Reading a binding site at the end of a chain

The last residue of the target is a valine, and it lies inside the binding site. The target's final strand runs up to it, offering backbone to pair with, two neighbouring tyrosines, and an arginine and a lysine that carry positive charge. The target is an archaeal SpoVT-AbrB domain-containing protein, and the binder is a minibinder of 63 residues. Every structure and every change in binding described here is computed by a model judging predicted interfaces; none is measured.

Target sequence: MQNQQKTVEPLAKFHASVNIKGQLVVPVKDREVFGLKRGDILEIIVRSFDVINGKIHIKKRAYILVRLSSKGLITIPEEVRRELGISPGDTVEVLLVGFHKFDELVTEKGKQIAKLIQANTHMRLITSEEEKTIIEKSRTYYV

Starting binder, the first template: MKKKKISYSVLIIKYPNGKVTATPYGPFDEKELEEHMKEVKKLAKKLKKEGAEVILKVWETEV

A model of the two together, with the target as the first chain:
Amino acid sequence: MQNQQKTVEPLAKFHASVNIKGQLVVPVKDREVFGLKRGDILEIIVRSFDVINGKIHIKKRAYILVRLSSKGLITIPEEVRRELGISPGDTVEVLLVGFHKFDELVTEKGKQIAKLIQANTHMRLITSEEEKTIIEKSRTYYV
Amino acid sequence: MKKKKISYSVLIIKYPNGKVTATPYGPFDEKELEEHMKEVKKLAKKLKKEGAEVILKVWETEV
């Protein structure tokens, strides 16, 4: 494994519109590739941005943990939406940087891990340097 | 107190007929992840001989 080719990158990156309830759809393609289902906890970075001269200009970034609904929706908490400056109908860029399966979270070991994750991972704005550090914890191996 | 790291993976197999499967694994401590990756390497050798593409995505969370 030490000599195998690897890439440091988020698990997925997509754009989605935020509805009036602060929800957005995780694309079916990404849910199918990763086997994401109701109750799974997703670690995401949400980026607000402007498009200037055809280029995305990132304004602010937030790192959050969110639970996936049965309809494939996640909710960006109101405080996070306010901090990011996003309104219903806005498009955001989302980086998937980790997930935790519901079936594992309900086991004895998984419940302890879920509590520890919540205690150590809070909704907050992050800098571009903090974002880089978070993304570096995700790796793809072409085995 | 030092934070602990746990890891997870998802094993993605793309078969020659176009079928794609994804199997999540974890949580792992460091030793369990090492063993998991050795098992994936063995499985990948077999699957690649049959024409499959094998991708492993790994991420870690501090707790």

In the starting model, the binder's third strand pairs backbone to backbone with the target's last strand, through binder residues 54, 56, 58 and 60. Binder Lys57 forms a salt bridge with target Glu9, and binder Trp59 packs against target Leu11, Gly98, Phe99 and Ser138. The first strand and first helix add mostly greasy contacts on either side.

What does lysine 41 to arginine do to the binder's affinity for the target? Nothing meaningful is predicted; affinity holds steady and the template stays. Lys41, on the first helix, only grazes target Gln4 and Val143, and Arg41 only grazes Gln4. Both side chains are long and positive, so the swap probably changes little.

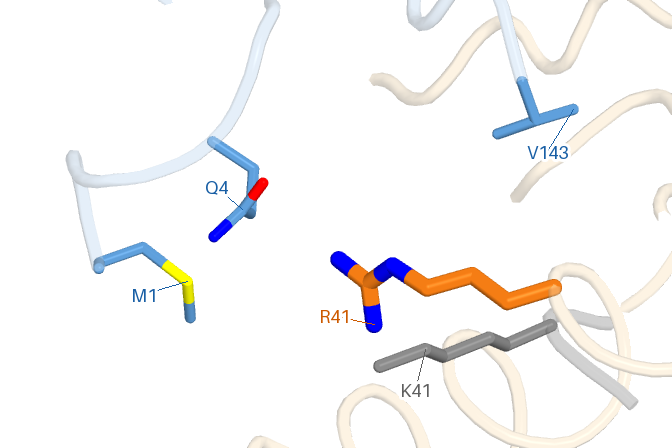
Lysine 41 to arginine, with the old side chain in gray, the new one in orange, and target residues Met1, Gln4 and Val143 in blue. In every panel, a dashed line is a polar contact in that particular model; the text follows the consensus of the predictions, so the two can differ.

May I ask whether tyrosine 8 to tryptophan is bad news for the binding of the binder? Yes, very bad news, by prediction, and the template is kept. Tyr8, on the first strand, packs against target His100 and hydrogen-bonds to it. With Trp8 the model no longer settles on a reliable placement, so there are no new contacts to read. The larger side chain may simply not fit.

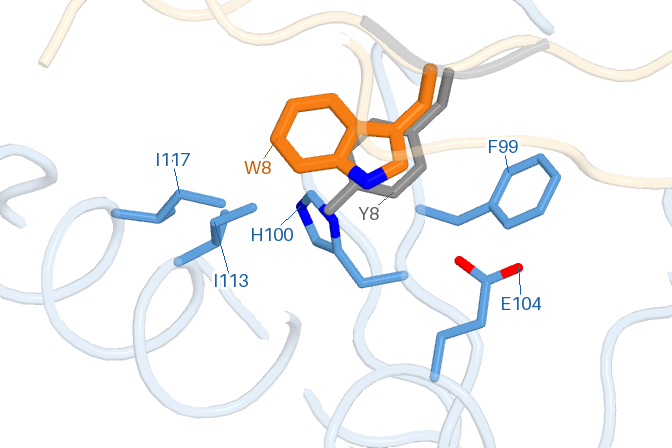
Tyrosine 8 to tryptophan, with target residues Phe99, His100, Glu104, Ile113 and Ile117.

If you tried lysine 57 to arginine in the binder, what outcome for binding would you anticipate? The prediction is a steep decline, and the template stands. Lys57 bridges to target Glu9, hydrogen-bonds to Thr140 and packs on Leu11, Phe34 and Thr140. Arginine keeps the positive charge, yet the predicted complex loses its definition. Charge alone therefore seems not to be enough here; the bulkier head group may be hard to house.

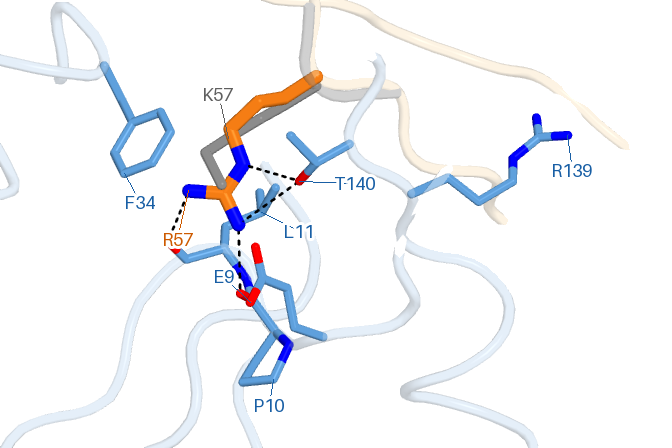
Lysine 57 to arginine, with target residues Glu9, Pro10, Leu11, Phe34, Arg139 and Thr140.

What do methionine 37 to phenylalanine and lysine 41 to glutamate, made together, do to the binder's affinity for the target? They are predicted to raise it, and this variant becomes the template. Both residues sit on the first helix. Met37 packs on target Tyr141; Phe37 does too and also reaches target Met1. Glu41 now rests against Met1 as well. The added contact at the target's first residue may help, but the pair can't be split into separate credits.

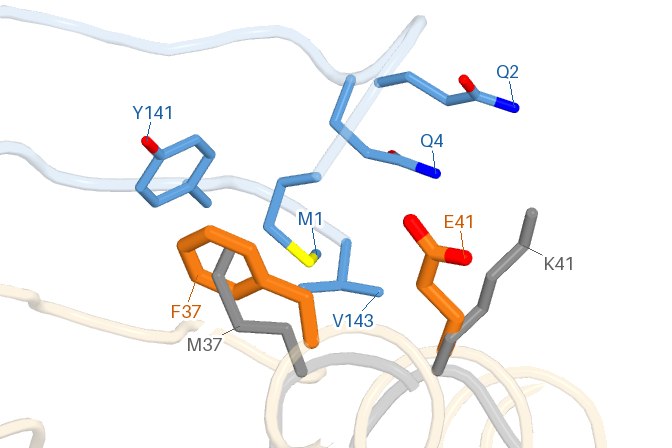
Methionine 37 to phenylalanine and lysine 41 to glutamate, with target residues Met1, Gln2, Gln4, Tyr141 and Val143.

Would glycine 26 to arginine together with valine 58 to glutamine be bad news for binding? Yes, a large predicted loss, so the template is unchanged. Gly26, in a loop, merely brushes target Glu104, and Arg26 finds no lasting partner. Val58, on the third strand, pairs with the backbone of target Arg139 and packs on Tyr141; Gln58 keeps neither contact. A polar side chain probably suits that greasy spot poorly, though the two mutations arrive together.

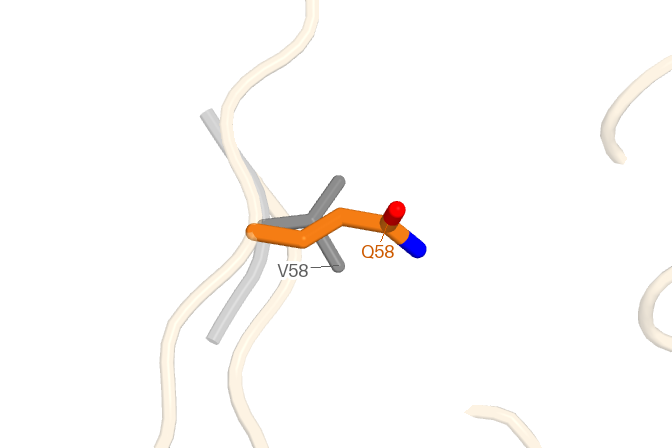
Valine 58 to glutamine, with the old binder laid onto the new pose and no target residue close enough to be drawn.

If you tried isoleucine 55 to phenylalanine and threonine 61 to leucine in the binder, what would you anticipate? A sharp decline is predicted, and the template remains. Both sit on the third strand. Phe55 still packs on target Tyr142, as Ile55 does. Thr61 gives up its hydrogen bond to target Glu43, and Leu61 packs on Ile117 instead. Leucine can't replace that polar contact, which may be part of the cost.

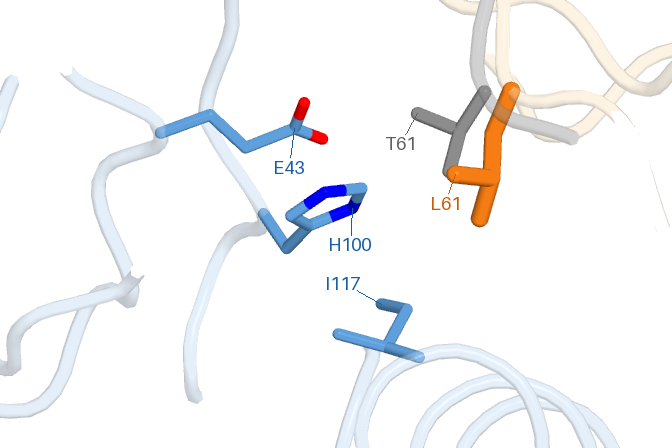
Threonine 61 to leucine, with target residues Glu43, His100 and Ile117.

What do phenylalanine 37 to methionine, valine 54 to isoleucine and glutamate 62 to histidine do to affinity? Together they are predicted to lower it greatly, and the template holds. Met37 keeps the contacts with target Met1 and Tyr141, and Ile54 keeps its backbone pairing and packing with Val143. Glu62, however, loses its salt bridge to target Lys137, which His62 hardly meets. Losing a negative charge there is a plausible contributor, not a proven one.

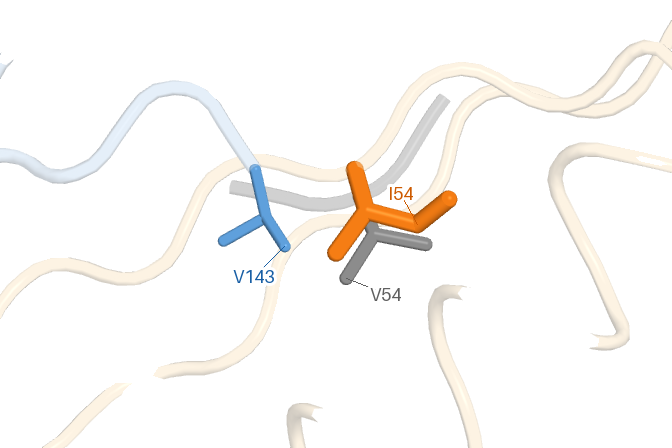
Valine 54 to isoleucine, with target residue Val143.

Is alanine 22 to glycine bad news for the binding of the binder? No, it's good news, by prediction, and this variant is the new template. Ala22, on the second strand, lightly touches target Val33 and Phe34. Gly22 forms a backbone-to-backbone hydrogen bond with Val33, while Ile12 and Pro24 of the binder gain contacts with target Val33 and Phe99. The smaller residue probably allows a closer approach.

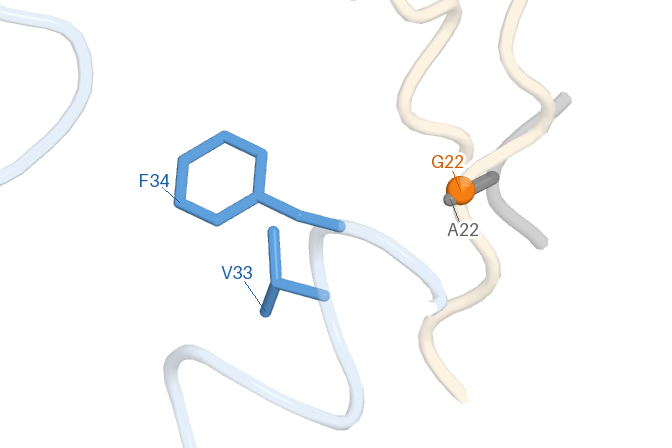
Alanine 22 to glycine, with target residues Val33 and Phe34.

If you tried glutamate 41 to leucine and glutamate 60 to tryptophan, what would you anticipate? Essentially no change is predicted, and the template stays. Leu41 trades target Met1 for Val143. On the third strand, Trp60 loses the salt bridge to target Arg139 but keeps the backbone pairing with Lys137 and packs across Glu136, Lys137 and Arg139. The new packing may offset the lost charge pair.

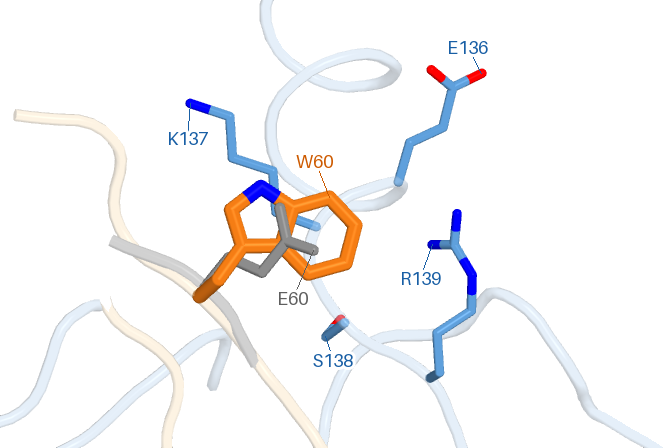
Glutamate 60 to tryptophan, with target residues Glu136, Lys137, Ser138 and Arg139.

What do tyrosine 8 to aspartate, proline 24 to histidine and lysine 48 to glutamine do to affinity? Nothing meaningful, the model predicts, and the template is retained. Asp8 only skims target Phe99 and His100, where Tyr8 packs on His100. His24 keeps the contacts with Phe99 and Lys101, and Gln48 still hydrogen-bonds to the backbone of Val143. The preserved contacts may account for the steady result.

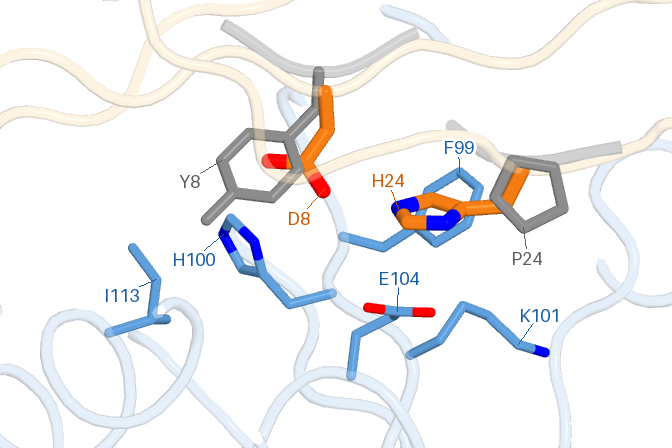
Tyrosine 8 to aspartate and proline 24 to histidine, with target residues Phe99, His100, Lys101, Glu104 and Ile113.

Are tyrosine 8 to leucine and glutamate 60 to glutamine bad news for binding? Neither good nor bad, by prediction; the template is not replaced. Leu8 packs on target His100 as Tyr8 does. Gln60 keeps the backbone pairing with Lys137 and packs on it, but gives up the charge pairing with Arg139. In this setting, that loss appears tolerable.

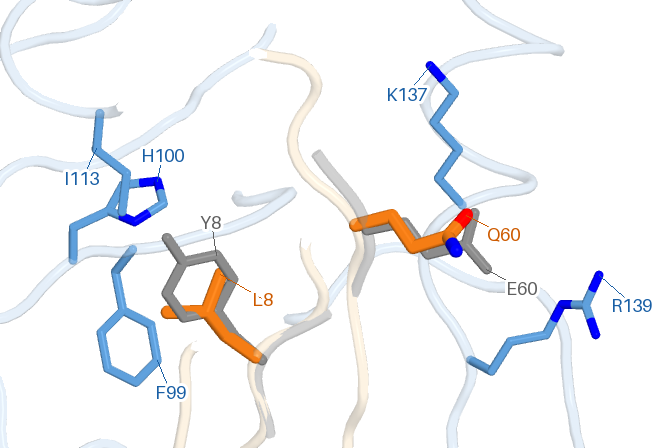
Tyrosine 8 to leucine and glutamate 60 to glutamine, with target residues Phe99, His100, Ile113, Lys137 and Arg139.

If you tried isoleucine 6 to valine, what outcome would you anticipate? Essentially no change is predicted, and the template carries on. Ile6, on the first strand, packs on target Ile113; the shorter Val6 has no steady contact. Since this mutation is made alone, the Ile113 contact seems to contribute little.

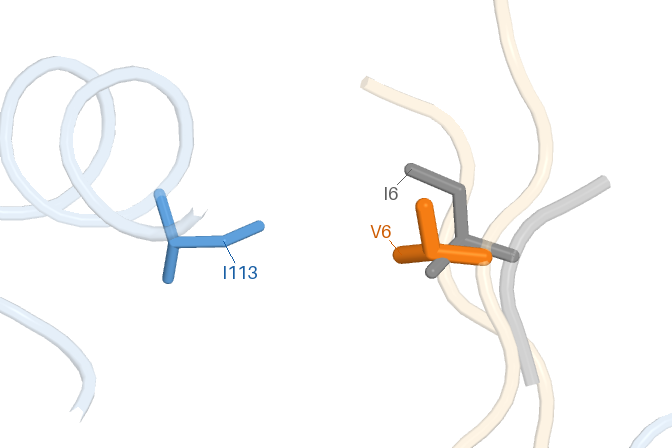
Isoleucine 6 to valine, with target residue Ile113.

What do methionine 1 to glycine, lysine 45 to arginine and glutamate 60 to aspartate, all in the binder, do to affinity? The prediction is a rise, and this variant becomes the template. Residues 1 and 45 touch nothing steadily before or after. Asp60 keeps both the backbone pairing with target Lys137 and the salt bridge to Arg139, and neighbouring Val58 now packs on Arg139 too. The contacts don't show which mutation matters.

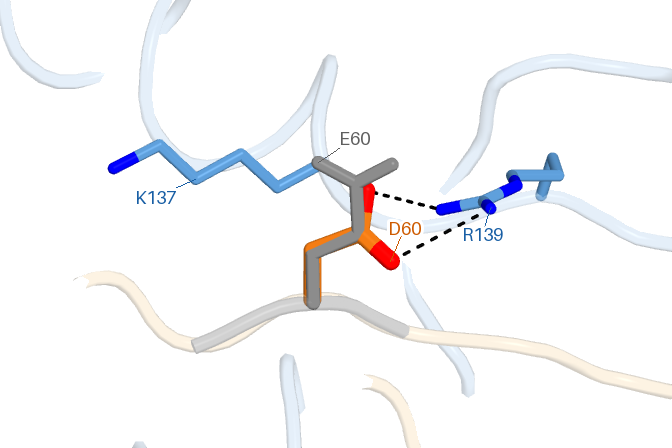
Glutamate 60 to aspartate, with target residues Lys137 and Arg139.

Would valine 10 to isoleucine, valine 58 to isoleucine and aspartate 60 to glutamate be bad news? Yes, a predicted loss, and the template stays. Ile10 still packs on target Phe34, and Glu60 retains its pairings. Ile58 keeps its backbone bond but no longer packs on Arg139, and binder Glu41 loses its contacts with target Met1. The extra bulk may disturb the fit, but the three can't be separated.

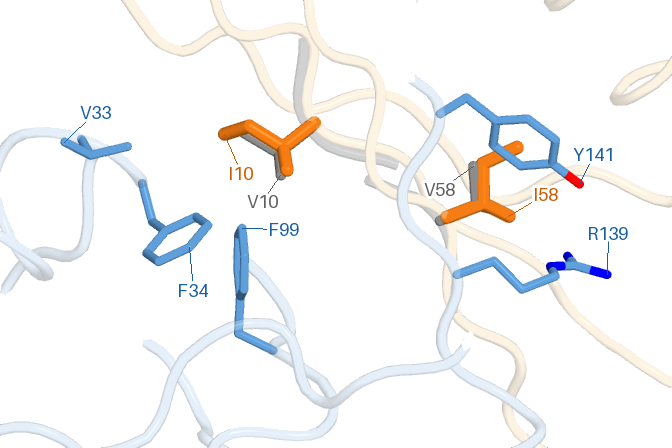
Valine 10 to isoleucine and valine 58 to isoleucine, with target residues Val33, Phe34, Phe99, Arg139 and Tyr141.

If you tried aspartate 60 to asparagine, what would you anticipate? A large decline is predicted, and the template is kept. Asn60 holds the backbone pairing with target Lys137 but, being uncharged, loses the salt bridge to Arg139. That is a likely factor, yet glutamine at this position is tolerated in an earlier template, so charge can't be the whole story.

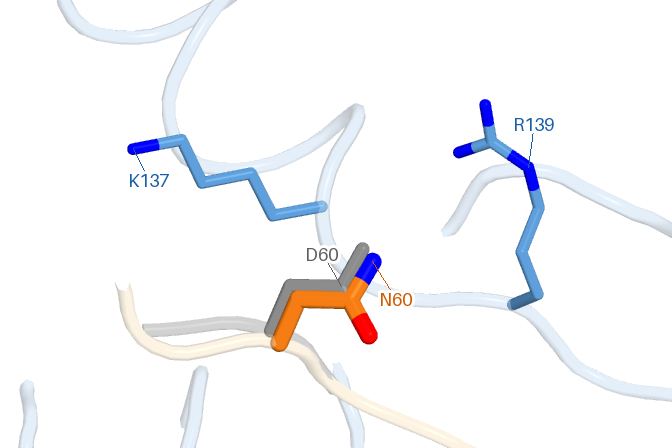
Aspartate 60 to asparagine, with target residues Lys137 and Arg139.

What do valine 54 to leucine, leucine 56 to isoleucine and lysine 57 to glutamine do to affinity? They are predicted to lower it severely, and the template remains. Leu54 loses the backbone bond to target Val143, and Ile56 drops its contact with Met1. Gln57 still hydrogen-bonds to Thr140, but without a charge it can't keep the salt bridge to Glu9. That probably hurts, alongside the other losses.

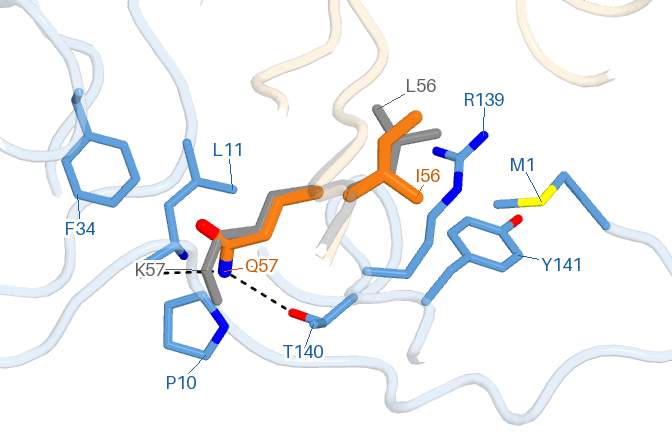
Leucine 56 to isoleucine and lysine 57 to glutamine, with target residues Met1, Pro10, Leu11, Phe34, Arg139, Thr140 and Tyr141.

Are valine 20 to tryptophan, glycine 22 to isoleucine and valine 40 to tryptophan bad news for binding? Yes, very bad, by prediction, and the template is unchanged. All three new side chains pack on the target: Trp20 on Val33, Ile22 on Val33 and Phe34, Trp40 on Tyr141, Tyr142 and Val143. Yet Ile12, Pro24 and Phe37 of the binder each lose a contact. Added bulk may be pushing good neighbours away.

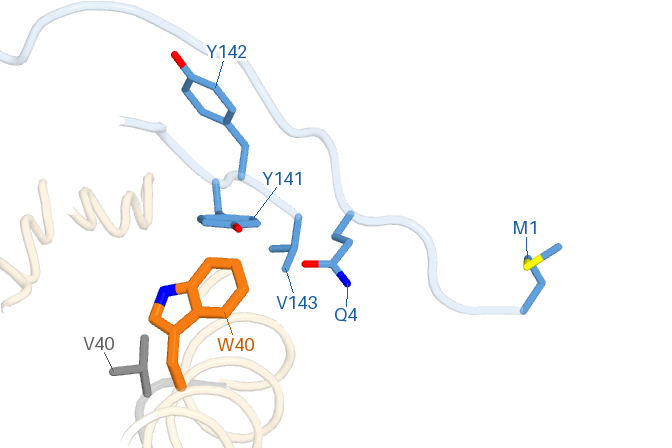
Valine 40 to tryptophan, with target residues Met1, Gln4, Tyr141, Tyr142 and Val143.

The overall best is the variant carrying glycine 1, arginine 45 and aspartate 60, on top of phenylalanine 37, glutamate 41 and glycine 22. It is predicted to bind far better than the starting design.

Final binder: GKKKKISYSVLIIKYPNGKVTGTPYGPFDEKELEEHFKEVEKLARKLKKEGAEVILKVWDTEV

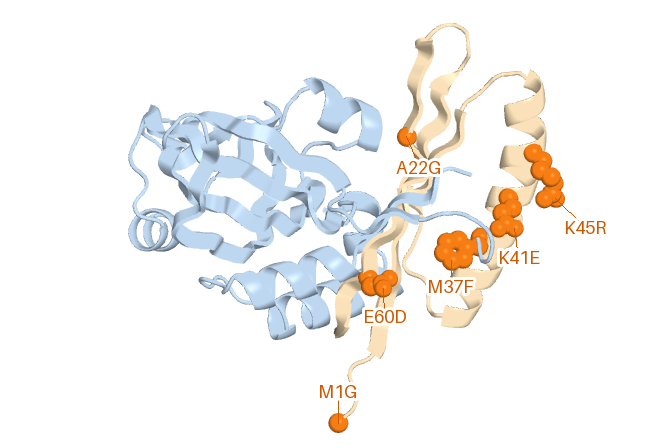
The whole final complex, with the target in pale blue, the binder in pale orange, and the side chains that differ from the start as orange spheres.

What does this target want from a binder? The predictions favor a third strand that pairs with the target's last strand, with compact, greasy valines at 54 and 58. Every replacement tried at those two positions comes with a predicted loss, though always in company. Keep lysine at 57, facing target Glu9: arginine alone fails badly, and glutamine fails within a group. At 60, facing Arg139, aspartate is the safest choice in the final setting, where asparagine alone costs a great deal. Threonine at 61 and a negative charge at 62 look worth keeping, with less certainty. Trp59 makes many contacts but is never varied, so its value is only inferred.

On the helix, phenylalanine 37 and glutamate 41 are favored as a pair near target Met1 and Tyr141. On the second strand, glycine at 22 is favored on its own evidence. Positions 6 and 8 are more forgiving, but avoid tryptophan at 8. Above all, be wary of adding bulk at a close-fitting position: a new contact is not, by itself, a predicted gain.